The target was a putative acyl-CoA thioester hydrolase from Hyphomicrobiales.

Target sequence: MDASAAALPLVRTLTLPSEANLNGGVFGGWIMAELDKAAGLLGMRRARGACSTVAVENLRFLAPLRVGEEFSIYGEVESVGRSSMRLKLDGFAASPSGGEQRRVVEALFVSVALDADGRSRPVP

Starting nanobody, numbered sequentially along its chain: EVQLVESGGGLVQPGRSLTLSCAASGFTLDGLFVGWYRQAPGKQRELVAAIWKKMIAYADSVKGRFTISRDNAKNSIYLQMNSLRPEDTALYYCAAGPASGSKMYWGQGTQVTVSS

Here is the predicted structure of the unmutated complex.
Amino acid sequence: MDASAAALPLVRTLTLPSEANLNGGVFGGWIMAELDKAAGLLGMRRARGACSTVAVENLRFLAPLRVGEEFSIYGEVESVGRSSMRLKLDGFAASPSGGEQRRVVEALFVSVALDADGRSRPVP
Amino acid sequence: EVQLVESGGGLVQPGRSLTLSCAASGFTLDGLFVGWYRQAPGKQRELVAAIWKKMIAYADSVKGRFTISRDNAKNSIYLQMNSLRPEDTALYYCAAGPASGSKMYWGQGTQVTVSS
């Protein structure tokens, strides 16, 4: 299980109907919120503590995400600076009954490790 | 009364620029998802640009040409559209609401027409 880290998403969820999901498309704000959660999880794991997003680069909606699809976000730490981390995230859609995934969103998060006082600290 | 009102649309030549504005009244935009959407005739409405927290997103077709911004003092959002193309012709809508999508407020739209 842990030997196949690429098989474990940071987020996996079902997309549900809402007021904002007009024409069957999934609301972009919801996708952004899920990306923020995924970046937070990955950043906290790597920094072994709190972190804060300071920038998001190249956030692109590549394909539609539709209500009723499974949405999964995978991430990796692309690089680590003194107190900063660059976190590459990719989001995928698939039928909830299984099947091929397609990439629907990508983003690069820049996050900073924080100490107990909320100030930046070195990434361990 | 909650309203979003778009302005700044019009007829422009390809390669030119336009700035769209959206003013909110009856509520504050701070803390909300805000975005610009567009709908061309016969097509589905699509997200063009959005801001939530420190996240700014663009549709791939407009990245590098369009810039979304927010002015909290004027309770307004803007879309700077540069290097306009005929395929940017659409009715442009301002939208705002919680990121969850539990509620979404829309303006009535402003027409942008790019003709060669």

All structures and outcomes described here were computed, not measured.

The first candidate combined M55F and A57N in the binder's CDR2 with S102A in CDR3, and it ranked far lower than the starting design. M55 had nestled among target M32, V56, L59 and F109, and A57 had rested against target L59 and F61, while S102 had no steady partner. No reliable binding arrangement emerged. A rigid ring or a polar amide may have suited this hydrophobic patch poorly.

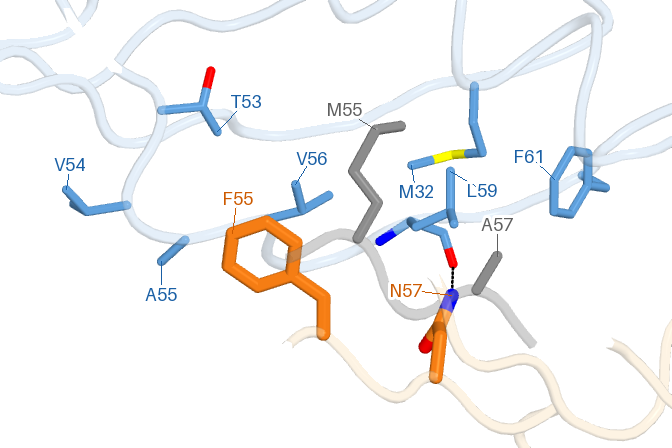
M55F and A57N near target M32, V56, L59 and F61, with old side chains in gray, new ones in orange and target residues in blue. In every panel, a dashed line is a polar contact in that particular model; the discussion ignores those that don't recur across predictions.

Pairing W52F with M55I in CDR2 was predicted to destabilize the complex relative to the running best, still the starting design. W52 had lain against the target's helical residues M32 and A33. The new contacts were uncertain, but phenylalanine offers less surface than tryptophan, and branched isoleucine has less reach than methionine, so either could have loosened the fit.

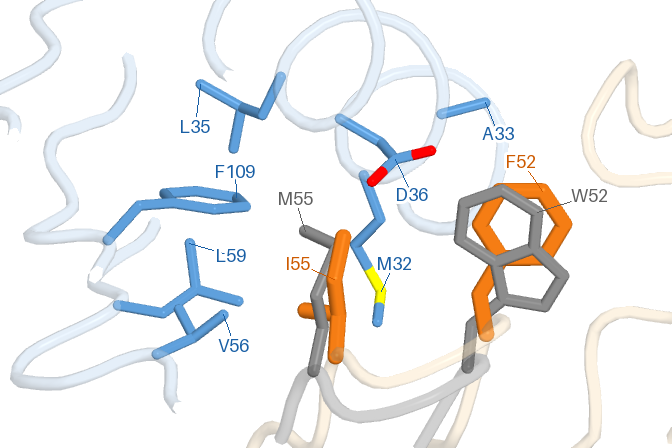
W52F and M55I beside target M32, A33, V56 and F109.

K53N and A57Y in CDR2, together with K103H in CDR3, ranked lower. K53 had formed a salt bridge with target D36, which neutral asparagine could not reproduce, and tyrosine needed much more room than A57 had occupied. K103 had made no lasting contact. The CDR2 replacements were therefore the likelier causes, although the candidate could not be placed with confidence.

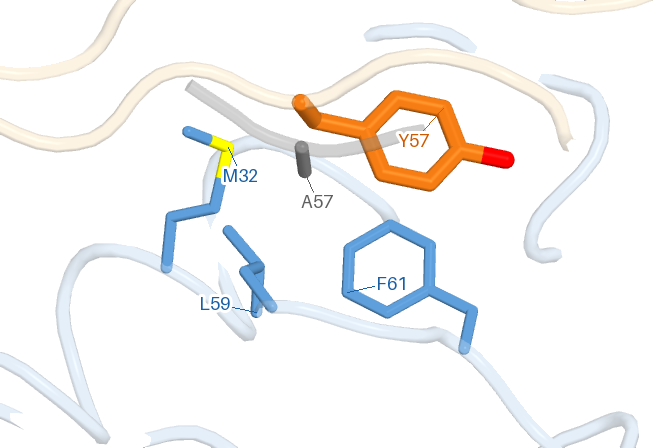
A57Y with target M32, L59 and F61.

With W52F and M55E, the design ranked far lower. Its position on the target was unresolved, but it differed from the second candidate only at binder position 55, so glutamate fared worse there than isoleucine. The probable reason was the cost of burying a charge among the hydrophobic side chains that had surrounded methionine.

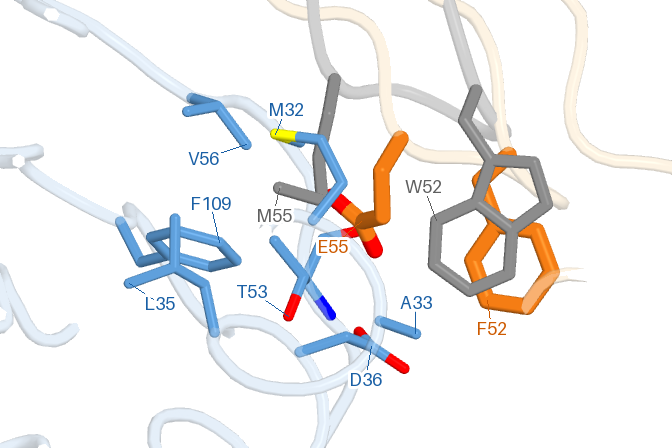
W52F and M55E near target M32, A33, D36 and V56.

The CDR2 replacements W52V and K54T were predicted to destabilize the complex greatly. Valine removed the broad ring that had covered target M32 and A33, while threonine replaced a lysine that had hydrogen-bonded to the backbone of target T53. Both shorter side chains may have fallen short of their partners, though there was no dependable structure to confirm this.

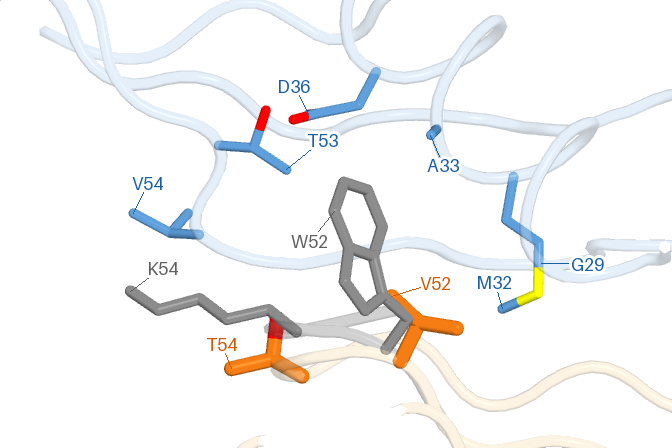
W52V and K54T alongside target M32, A33 and T53.

A candidate carrying M55K in CDR2 and A99L and M104V in CDR3 ranked far lower. A99 had sat against target G29 and shared a backbone hydrogen bond with target W30, and M104 had leaned on target F27. The new geometry was uncertain. Lysine plausibly brought an unwelcome charge into the hydrophobic patch, and leucine may have crowded the close approach of the backbones.

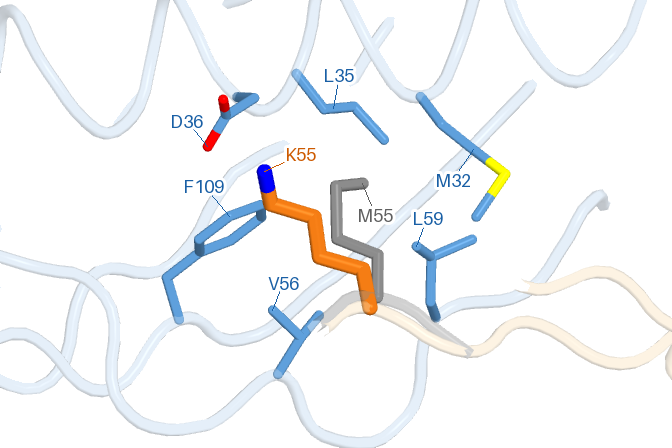
M55K laid onto the earlier design's pose, among target M32, V56, L59 and F109.

Introducing two arginines, A57R in CDR2 and S100R in CDR3, gave a much lower ranking. S100 had only grazed target W30, whereas A57 had fitted against target L59 and F61. No convincing placement was found, and a long, charged side chain in alanine's small nonpolar space seemed the more likely obstacle.

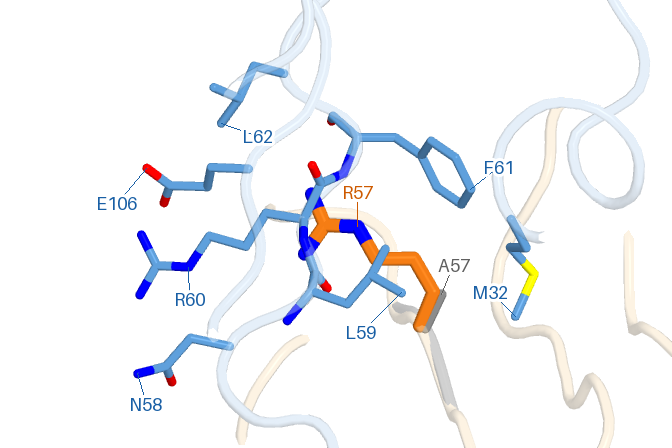
A57R superimposed on the earlier design's pose, near target L59, R60 and F61.

W52F in CDR2, with S102D and M104I in CDR3, ranked higher. F52 kept tryptophan's contacts with target M32 and A33, I104 kept methionine's contact with target F27, and D102, like serine, had no steady partner. These contacts did not explain the gain. Still, the tolerance of F52 here suggested that losing M55 had hurt the earlier W52F candidates. All three replacements entered the running best.

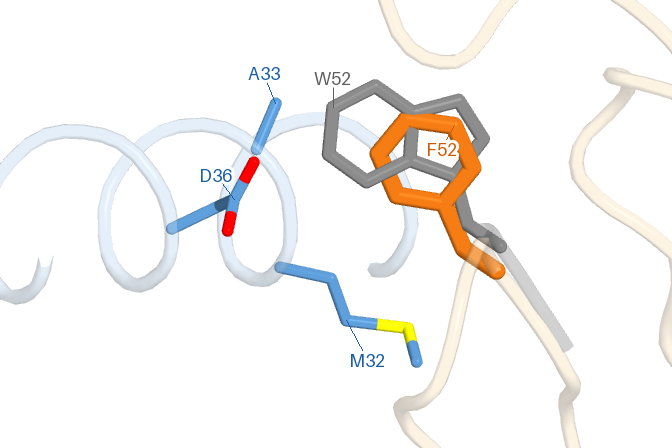
W52F next to target M32, A33 and D36.

The reversions F52W and I104M, joined by A57G in CDR2, were predicted to stabilize the complex greatly. W52 again covered target M32 and A33, and M104 now met target A20 instead of F27. Without alanine's methyl group, G57 only brushed target M32, L59 and F61, while binder A50 gained contact with F61. Binder F33 lost its contact with target F27, as did binder W106 with target L22.

Glycine may have let CDR2 settle closer to the target, although its effect was not isolated. This candidate became the running best, differing from the start only by A57G and S102D.

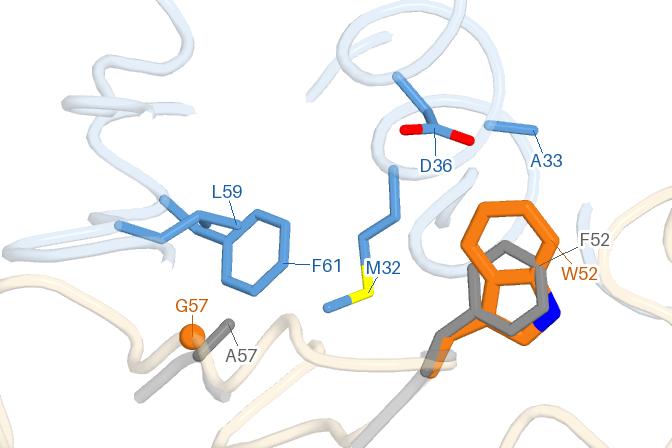
F52W and A57G with target M32, A33, L59 and F61.

M55L and G57I, both in CDR2, ranked far lower than that design. M55 had touched target M32, D36, V56, L59 and F109, and the new contacts could not be established. Leucine preserved hydrophobicity but not methionine's slender, flexible shape, and isoleucine added bulk where glycine had none. Either might have disturbed the fit.

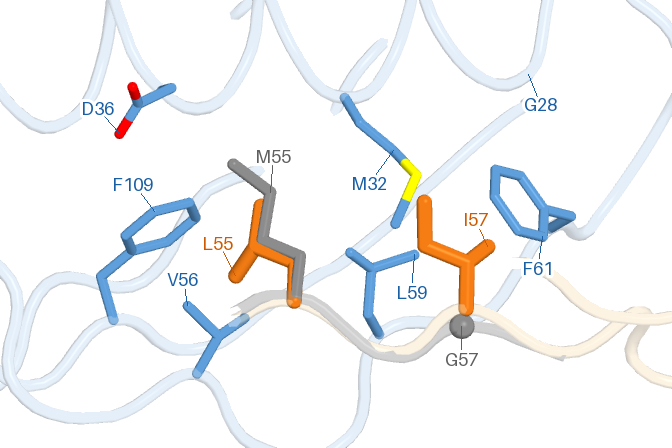
M55L and G57I overlaid on the earlier design's pose, beside target M32, L59, F61 and F109.

Combining A50E in CDR2 with A99Y in CDR3 was predicted to destabilize the complex severely. A50 had rested on target M32 and F61, and A99 had lain close to target G29 and W30. The candidate had no well-defined position, perhaps because these snug sites could not accommodate a charged side chain or a large ring.

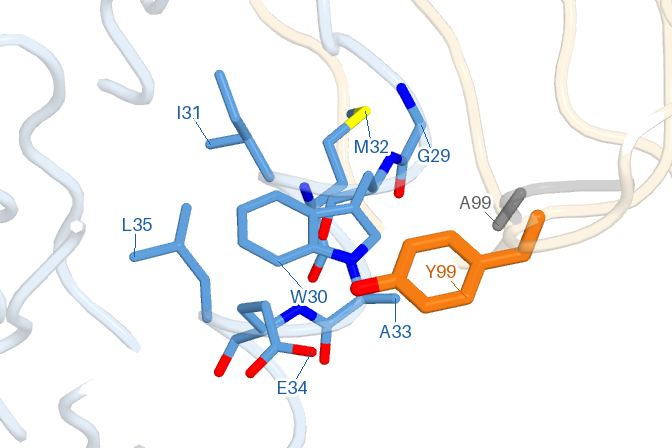
A99Y placed on the earlier design's pose, near target G29, W30 and A33.

F33Y in CDR1 and S100D in CDR3 together ranked higher. Y33 lay against target G28, G29 and M32 just as phenylalanine had, where the glycines left an open surface suited to a flat ring. Binder position 100 exchanged a faint contact with target S18 for one with W30. Neither change clearly accounted for the improvement, and both were carried into the running best.

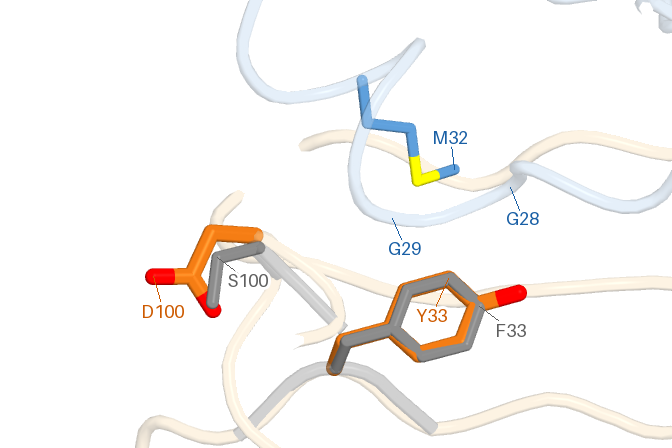
F33Y and S100D, shown with target G28, G29 and M32.

The adjacent CDR2 replacements G57F and Y58V ranked far lower. F57 pressed against target L59 and F61, but V58 lacked the backbone hydrogen bonds that Y58 had made to those same residues. Binder Y37, A50 and K54 also lost their respective interactions with target V26, M32 and the T53 backbone. Because valine has the same backbone groups as tyrosine, the missing bonds suggested a displaced chain, possibly wedged away by the new ring.

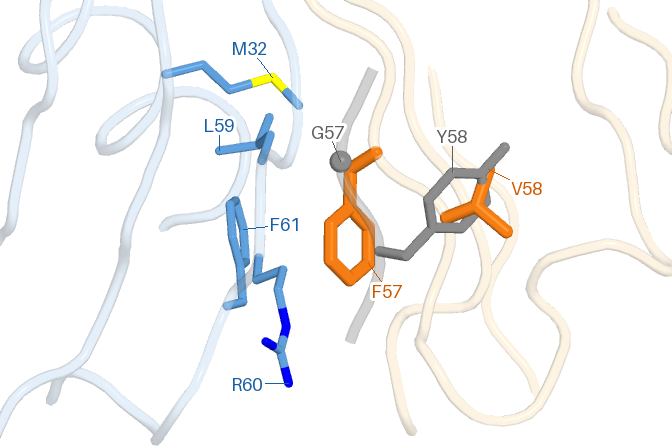
G57F and Y58V beside target M32, L59, R60 and F61.

I51W with G57M, also in CDR2, was predicted to destabilize the complex. W51 skimmed target M32 much as isoleucine had, and M57 made fuller contact with target L59 and F61. However, binder Y58 and K54 lost their hydrogen bonds to the backbones of target L59 and T53, though K54 now rested against T53, and binder A50 left target M32. Again, added bulk at position 57 appeared to come at the expense of neighbouring interactions.

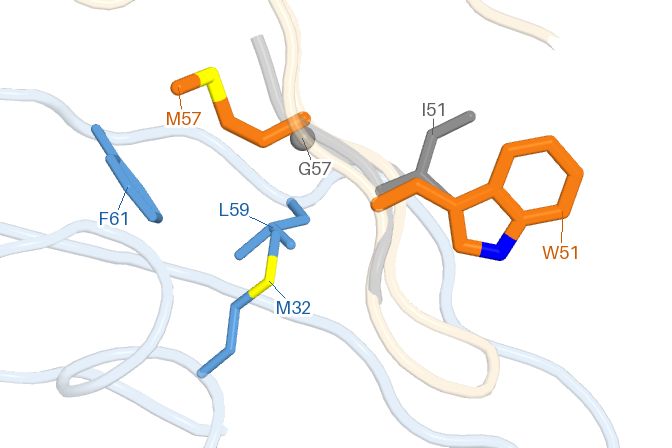
I51W and G57M near target M32, L59 and F61.

When K53I and M55T in CDR2 accompanied A99G in CDR3, the candidate ranked far lower. Isoleucine could not form the salt bridge to target D36, threonine was short and polar for methionine's hydrophobic site, and glycine removed the methyl group beside target G29. With no trustworthy structure, these possible costs could not be separated.

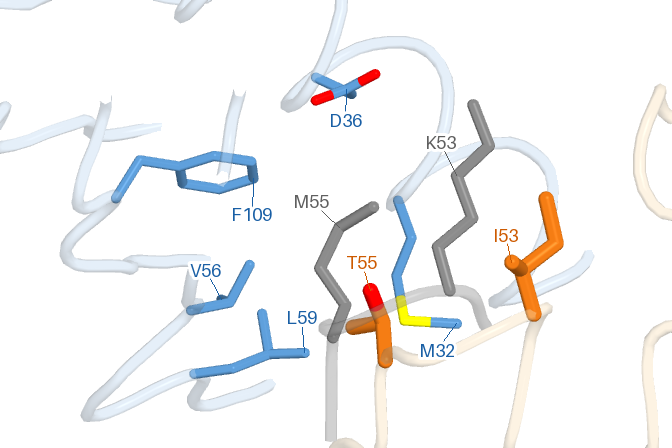
K53I and M55T among target M32, D36, V56 and L59.

Y33R in CDR1, with I51T and Y58E in CDR2, was predicted to destabilize the complex greatly. R33 touched target F27 and G29, giving up G28 and M32, while T51 remained marginal. E58 kept the backbone bond to target F61 but not to L59. In the binder's framework, Y37 moved from target V26 to F27 and G28, and L47 also reached G28. Binder K54 lost its bond to target T53, and A99 its packing against target G29. The pattern suggested that the binder had shifted into a less favorable seat.

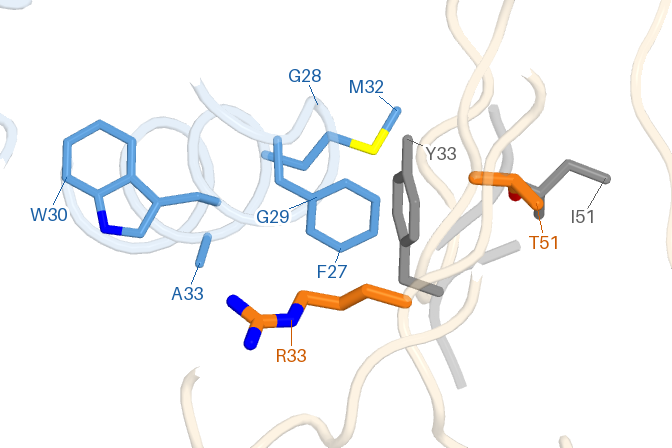
Y33R and I51T with target F27, G28, G29 and M32.

The CDR2 combination K53R, G57A and Y58R ranked far lower. R53 preserved the salt bridge with target D36, and A57 packed against target M32, L59 and F61. Yet R58 made only glancing contact with target L59, R60 and F61, without tyrosine's backbone bonds, and binder A50 parted from target M32. Even a methyl group at position 57 may have hindered backbone pairing, though either arginine could also have contributed.

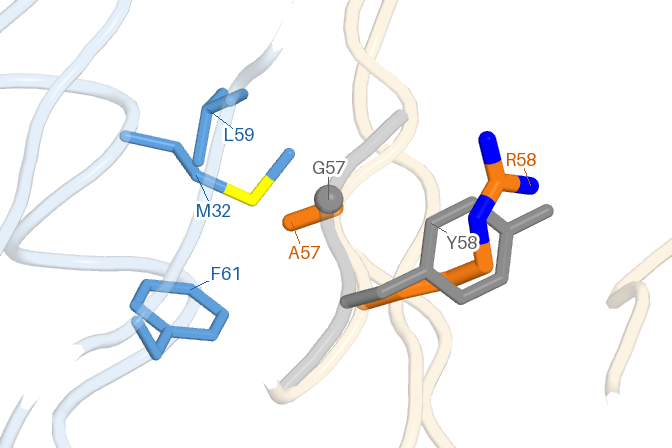
G57A and Y58R alongside target M32, L59 and F61.

The best design overall carried F33Y, A57G, S100D and S102D, and it ranked far higher than the start.

Its sequence: EVQLVESGGGLVQPGRSLTLSCAASGFTLDGLYVGWYRQAPGKQRELVAAIWKKMIGYADSVKGRFTISRDNAKNSIYLQMNSLRPEDTALYYCAAGPADGDKMYWGQGTQVTVSS

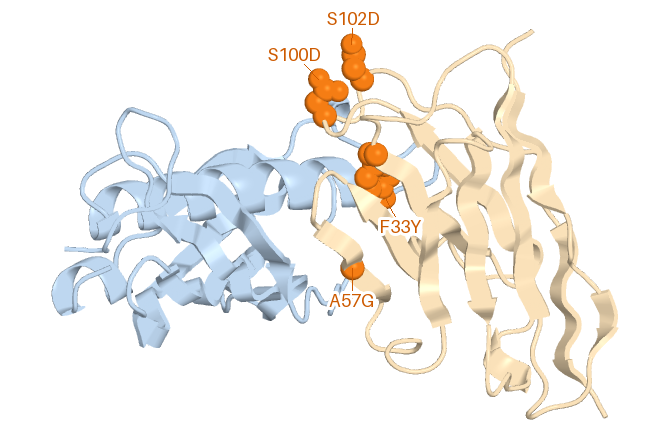
The whole final complex, with the target in pale blue, the binder in pale orange and side chains that differ from the start as orange spheres.

Against this target, the predictions favored an interface centered on CDR2. They favored flexible, hydrophobic M55 against target M32, V56, L59 and F109, an aromatic residue at binder position 52 over target M32 and A33, a positive charge at 53 facing target D36, and K54 bonded to the target T53 backbone. Small residues also appeared important: A50 against target M32, A99 beside target G29 and W30, and G57, which probably left room for Y58 to pair with the backbone of target L59 and F61.

Around this core, the preferred design placed an aromatic ring at binder position 33 over target G28 and G29. Its framework contributed untested contacts, including L47 on target F61 and a salt bridge from binder D60 to target R60. Aspartates at binder positions 100 and 102 were accepted without a clear role. Since replacements always came in groups, these individual preferences remained inferences. The predictions consistently disfavored candidates that replaced M55, enlarged the side chains at 57 or 99, or traded backbone hydrogen bonds for extra side-chain contact.